The starting design is a nanobody set against the C-terminal domain of a NifU-type iron-sulfur cluster assembly protein, which it meets almost entirely through its CDR3 loop.

Target sequence: MASKEQIEVVLEKVRAGLRSEGGDIEFVDIKDNVMYVKLKGACGTCQMSTLTMKNWVEATIKREIPEITAVQAV

Starting nanobody: QVQLVESGGGPVEAGGSLRLSCAASGRTDSIAYSAWFRQAPGKEREFLSVLRWSDGSTSIADSVKGRFTMSRDPAKITVYLQMNGLKPEDTAVYYCAATDVDLADSPSNEHFYHDWGQGTQVTVSS

Structure prediction before any mutation:
Amino acid sequence: MASKEQIEVVLEKVRAGLRSEGGDIEFVDIKDNVMYVKLKGACGTCQMSTLTMKNWVEATIKREIPEITAVQAV
Amino acid sequence: QVQLVESGGGPVEAGGSLRLSCAASGRTDSIAYSAWFRQAPGKEREFLSVLRWSDGSTSIADSVKGRFTMSRDPAKITVYLQMNGLKPEDTAVYYCAATDVDLADSPSNEHFYHDWGQGTQVTVSS
């Protein structure tokens, strides 16, 4: 299982992408190899499809932490 | 994950033309988008063009529209950037990028591309 420090390093890479669209992300938990996050941001980034954002966040995290099988927004 | 290798850069005189190539290898069946970016010395990386692999459609940045075109060879899993009417201002390192994510609403954002080539230098002399 990735350490808390490793998770934060990966989340900063995700934040770089999200902040370029006015969004942000907060780590919530990992349970059964699923990462739970809160997606944050200005309404401007609400125009990006929820599916596109979730799929990109998930793909980015899984590349860096292969044991994560899915990412869920809470 | 794909490996991307750019080629075709080099010196060229103003008004000249170059065609850049970007060959992909590895898990190439998952590529959704391929894109070209460039970075001039001391400047931020700039989006130039994107190709959607599902239908081959392309979009070109306004700054190079009419001079640059993007194309592909699906048999070789290769994308190209045809650059005409080159100016000294086009001097930069040119990068190929790819992602397996559908970027329908943000295809010009460099932060959304996961795989990048090493870059190829284009130097336009006056």

Residues are numbered sequentially along each chain, without an antibody numbering scheme. Every structure and outcome here is a computer prediction, and none has been measured.

The target offers two helical stretches, A16 to E21 and T52 to R63, plus a loop bearing M48. The binder's F112 lies among G17, E21, M48 and W56, and its backbone hydrogen-bonds to W56. On one side, binder S106 hydrogen-bonds to E21, N109 does so to S20 and E21, H111 rests against A16 and G17, and D105 meets M48 and the S49 backbone. On the other, binder V101 leans on W56, H114 hydrogen-bonds to W56 and T60, and D115 forms a salt bridge with R63, which H114 and framework Q1 also touch.

Each variant is compared with the baseline, the best design so far. Replacements are always in the binder, and in CDR3 unless noted.

The first variant, D100T, ranks about level with the baseline. The aspartate only grazes target A59 and R63, and the threonine makes no lasting contact. The charge seems to contribute little here, and the starting design remains the baseline.

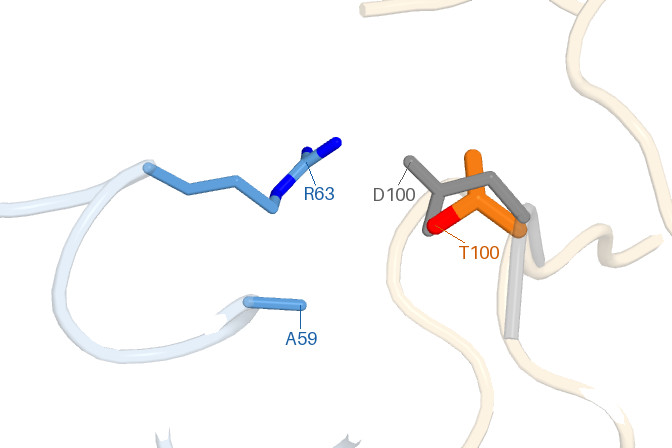
D100T beside target A59 and R63, with the old side chain in gray, the new one in orange and target residues in blue. Only one of the repeated predictions is pictured each time, with dashes for its possible hydrogen bonds; the discussion ignores those that don't recur across predictions.

V101T ranks worse. Valine sits against target W56, whereas with threonine the binder cannot be placed reliably. The two side chains are nearly the same shape, but threonine exchanges a methyl for a hydroxyl, which suggests that this spot beside the tryptophan ring prefers a nonpolar partner.

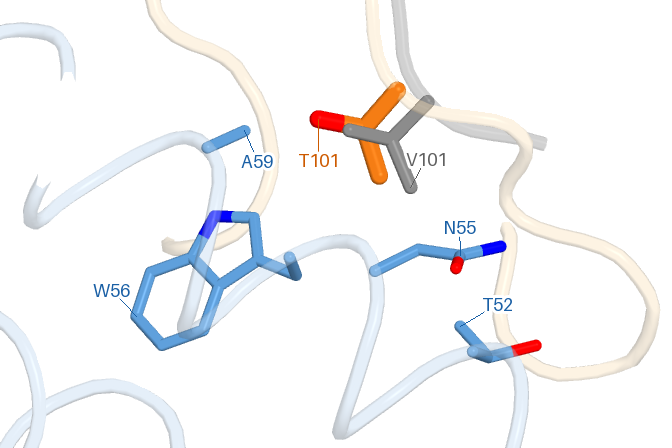
V101T with target T52, N55, W56 and A59.

Y33L, in CDR1, ranks better and becomes the baseline. Neither tyrosine nor leucine keeps in touch with the target, but contacts shift elsewhere. Binder S106 now lies against M48 and hydrogen-bonds to its backbone, while D105 lets go of M48 and S49, and Q1 leaves R63. The smaller side chain may let CDR3 settle differently, though the contacts alone do not explain the gain.

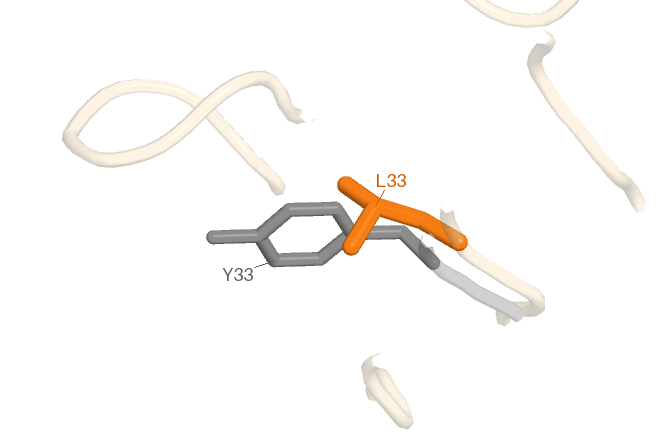
Y33L, with no target residue near enough to be drawn.

With H111L the design ranks better, and this replacement is carried forward too. In the baseline the histidine rests on target S20, while the leucine rests on G17. Glycine has no side chain and leaves the helix surface open, so a nonpolar leucine plausibly covers it better than a polar ring does.

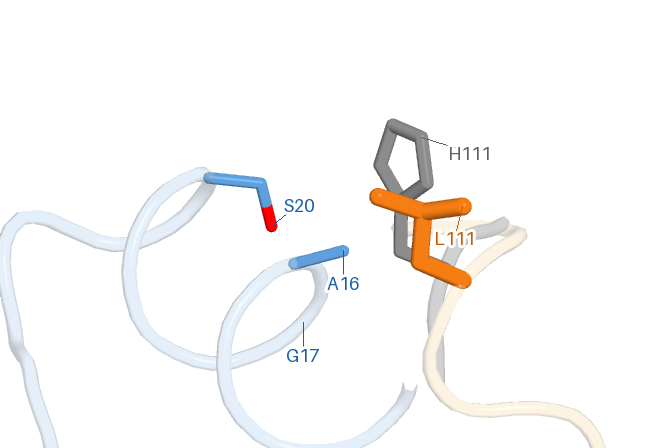
H111L with target A16, G17 and S20.

Combining L103K, A104K, L111T and F112Q gives a variant that ranks far worse. The model finds no dependable arrangement for it. In the baseline, L103 skims target M48, T52 and W56, A104 skims T52, L111 covers G17 and F112 fills the center of the site. All become charged or polar, which probably strips away nonpolar contact, but no single replacement can be blamed.

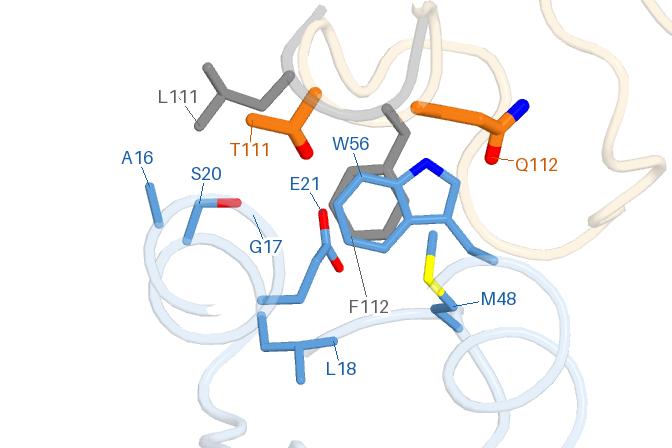
F112Q and L111T, laid onto the earlier design's pose, with target A16, G17, L18, S20, E21, M48 and W56.

The variant carrying T99Y, D100E, N109F and D115Y also ranks far worse, and its position on the target is uncertain. Binder T99 lightly touches W56 in the baseline, where both D100 and D115 now form salt bridges with R63. Glutamate keeps the charge at 100, but tyrosine removes it at 115, and phenylalanine cannot supply N109's hydrogen bonds to S20 and E21. Lost polar partners and added bulk could both contribute.

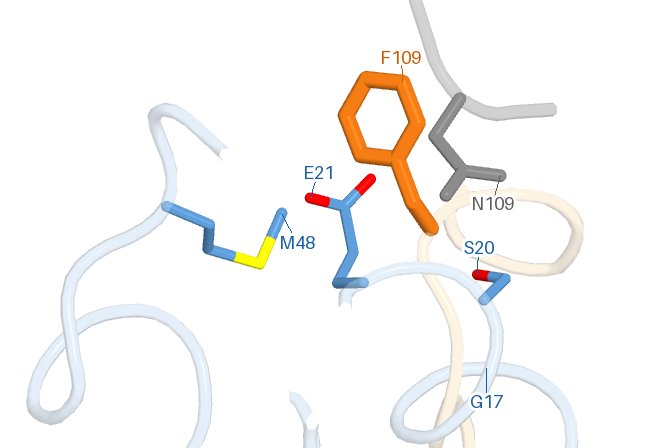
N109F, laid onto the earlier design's pose, with target G17, S20, E21 and M48.

P107A leaves the ranking essentially unchanged and is not kept. Neither residue makes a persistent contact with the target, although neighboring binder S106 stops leaning on M48. The loop apparently does not depend on proline's rigidity here.

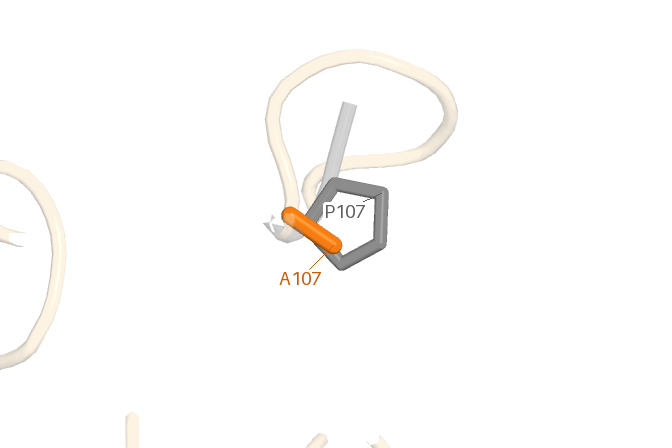
P107A, with no target residue within drawing distance.

For N109Q, the result is a worse ranking. Asparagine hydrogen-bonds to target S20 and E21, but glutamine only brushes them, and a new contact between binder L103 and M48 does not make up the difference. Both side chains end in an amide, so the likely problem is reach: an extra methylene moves the group out of hydrogen-bonding position.

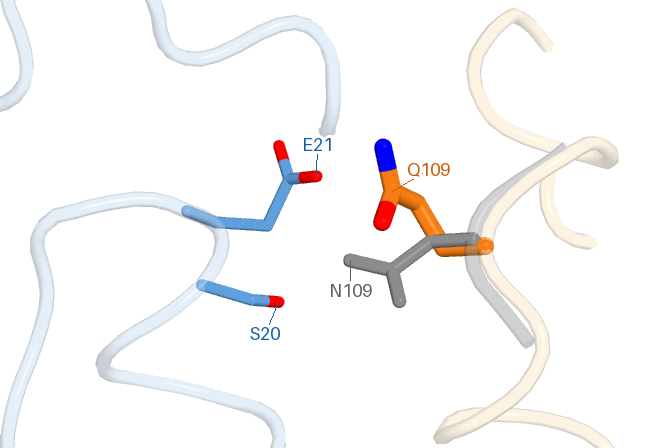
N109Q with target S20 and E21.

Together, V101T, D102E, N109F and F112Y rank far worse. No trustworthy placement emerges. In the baseline, V101 lies against target N55 and W56, and D102 just reaches T52. The variant repeats a replacement that hurts on its own at 101, removes the hydrogen-bonding amide at 109 and adds a hydroxyl to the central ring at 112. It therefore cannot tell us whether tyrosine alone would be tolerated.

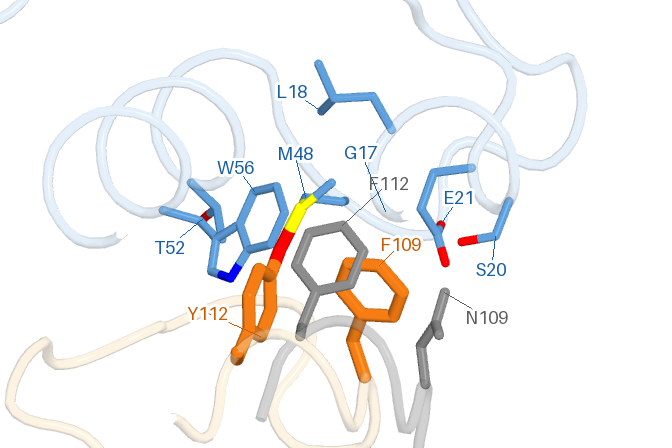
F112Y and N109F with target G17, L18, S20, E21, M48, T52 and W56.

T99V ranks much the same as the baseline, which stays in place. Threonine and valine each make only glancing contact with target W56. Elsewhere, binder H114 gains contact with A59 and D100 loses its salt bridge with R63. Those shifts may offset each other, or neither may matter much.

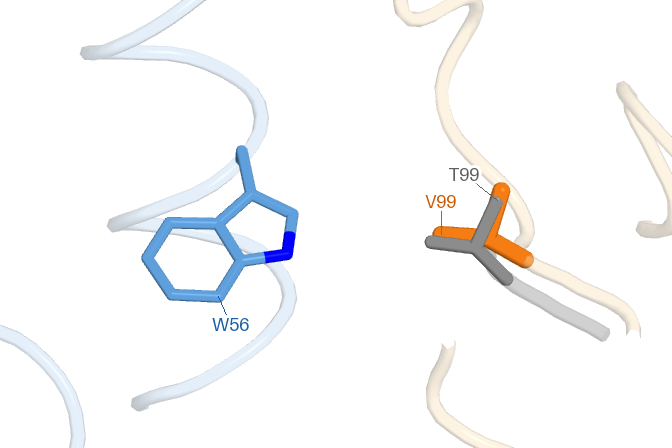
T99V with target W56.

D100Y drops to a worse rank. The salt bridge with target R63 gives way to a faint touch from tyrosine, although the backbone of binder H114 gains a hydrogen bond to R63. Since D100T is neutral in the starting design and T99V loses this bridge without apparent cost, the bulky ring may matter more than the missing charge.

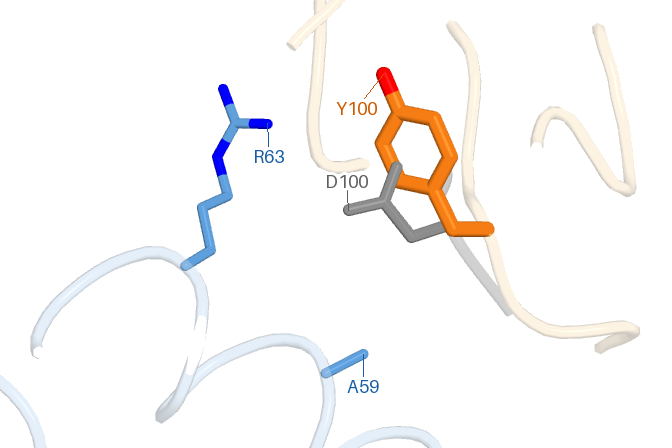
D100Y with target A59 and R63.

The single replacement V101N ranks far worse. Valine's contact with target N55 and W56 is exchanged for a complex the model cannot settle. Asparagine is more polar than threonine and lacks the branched shape that threonine shares with valine, so the larger drop fits a need for a nonpolar, branched side chain.

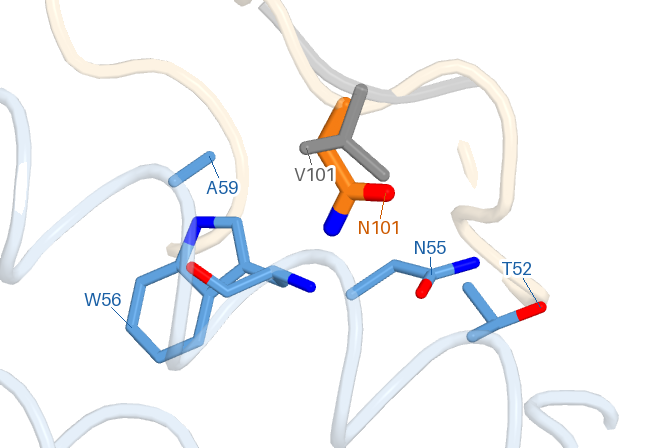
V101N, laid onto the earlier design's pose, with target T52, N55, W56 and A59.

When D100F, D105L, L111Y and F112M are made at once, the design ranks far worse. Its placement is again unreliable. The replacements remove the charge that pairs with target R63, alter D105 where it now meets Q47, put a large ring over G17 and take away the ring beside W56. Their separate effects are unknown, but adding hydrophobic groups is evidently not enough at this site.

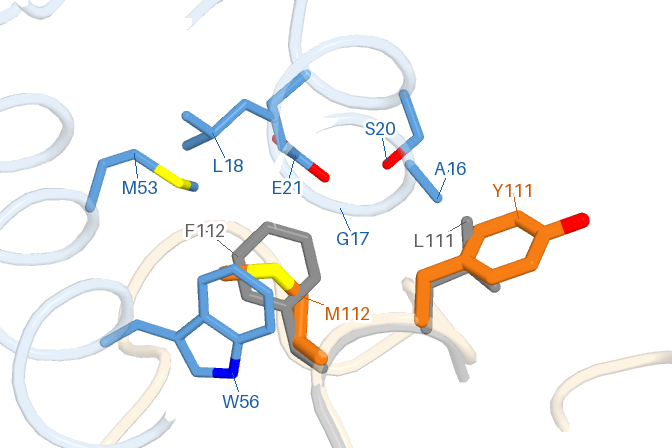
F112M and L111Y with target A16, G17, L18, S20, E21, M53 and W56.

On its own, F112M ranks worse. Methionine keeps the contacts with target G17 and W56, along with the backbone hydrogen bond to W56, but loses those with E21 and M48. A slim, flexible chain seems unable to span the site as the broad phenyl ring does. The drop is smaller than in the previous variant, so the other replacements there probably add to the damage.

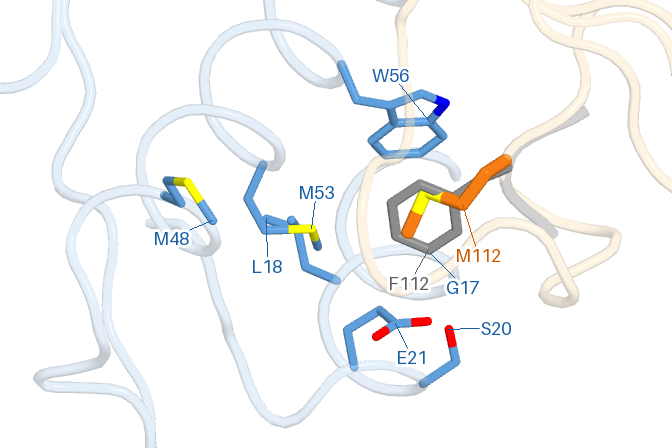
F112M with target G17, L18, S20, E21, M48, M53 and W56.

A variant with T99D, V101H, L111Y and F112M ranks far worse. The model gives it no convincing position. It places a charge at 99 and a polar ring at 101, both near target W56, while enlarging the residue over G17 and weakening the center at 112. The result agrees with the single replacements at 101 and 112, without singling out a cause.

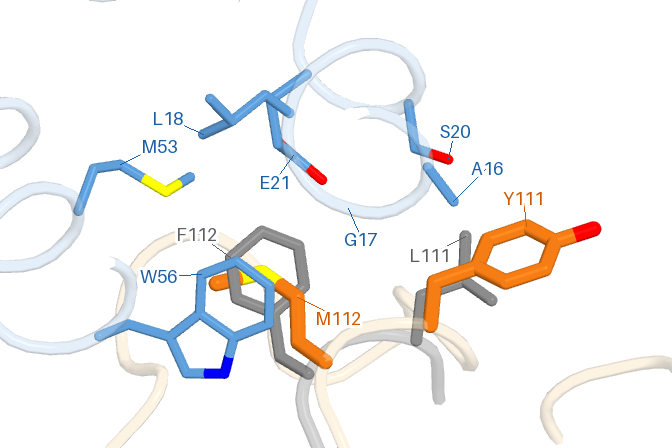
F112M and L111Y, part of this variant, with target A16, G17, L18, S20, E21, M53 and W56.

The combination of T99I, D100T, V101I and P107A ranks better and becomes the baseline. I99 still only grazes target W56, T100 gives up the R63 salt bridge for a light touch on A59, and A107 stays clear of the target. I101 lies against N55 and A59, where valine met N55 and W56. Binder H114 gains close contact with A59 and T60 and a backbone hydrogen bond to R63, while S106 no longer leans on M48.

Isoleucine keeps the nonpolar branching at 101 and adds reach, making it a plausible contributor. D100T and P107A are each neutral alone, but neither isoleucine is tested separately, so the credit belongs to the group.

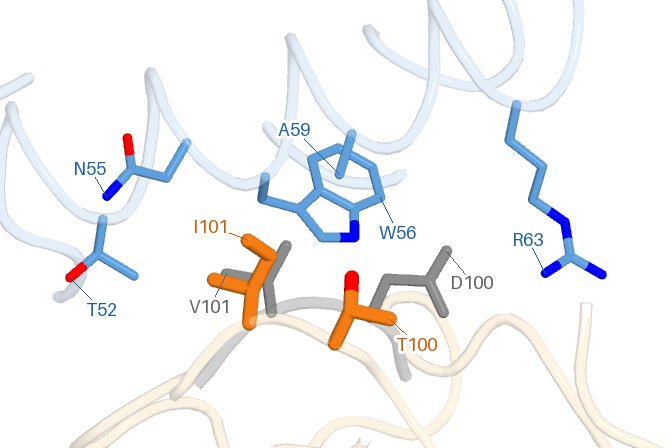
V101I and D100T with target T52, N55, W56, A59 and R63.

This last design is the best overall and ranks far better than the start, although its predicted interface is only moderately confident. It carries Y33L, T99I, D100T, V101I, P107A and H111L.

Final nanobody: QVQLVESGGGPVEAGGSLRLSCAASGRTDSIALSAWFRQAPGKEREFLSVLRWSDGSTSIADSVKGRFTMSRDPAKITVYLQMNGLKPEDTAVYYCAAITIDLADSASNELFYHDWGQGTQVTVSS

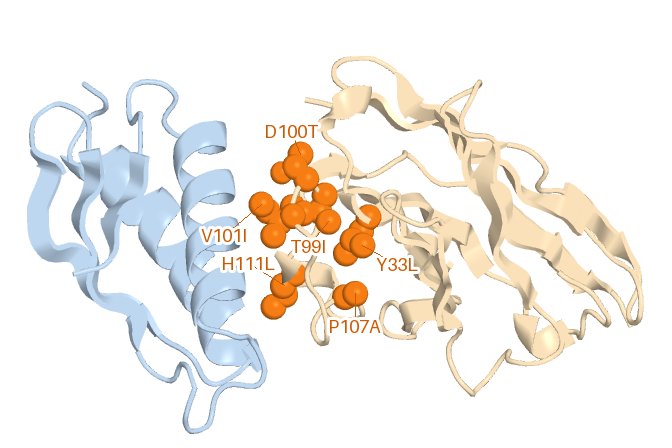
The whole final complex, with the target in pale blue, the binder in pale orange and the side chains that differ from the start as orange spheres.

For this target, the predictions favor a nonpolar center with well-placed polar groups around it. The binder does best with phenylalanine at 112, spanning target G17, E21, M48 and W56, with leucine at 111 over G17, and with valine or isoleucine at 101 against the helix carrying N55, W56 and A59. The short amide of N109 suits target S20 and E21, with S106 also bonding to E21. Binder H114 and D115 engage the region from W56 to R63, and Q1 again meets R63 in the final design, though none of these three, nor S106, is tested alone.

Positions 99 and 107 appear more forgiving, 100 accepts a small uncharged residue, and leucine is preferred to tyrosine at 33 despite lying away from the target. The predictions argue against polar side chains at 101, a longer amide at 109, a bulky ring at 100 and giving up the aromatic ring at 112.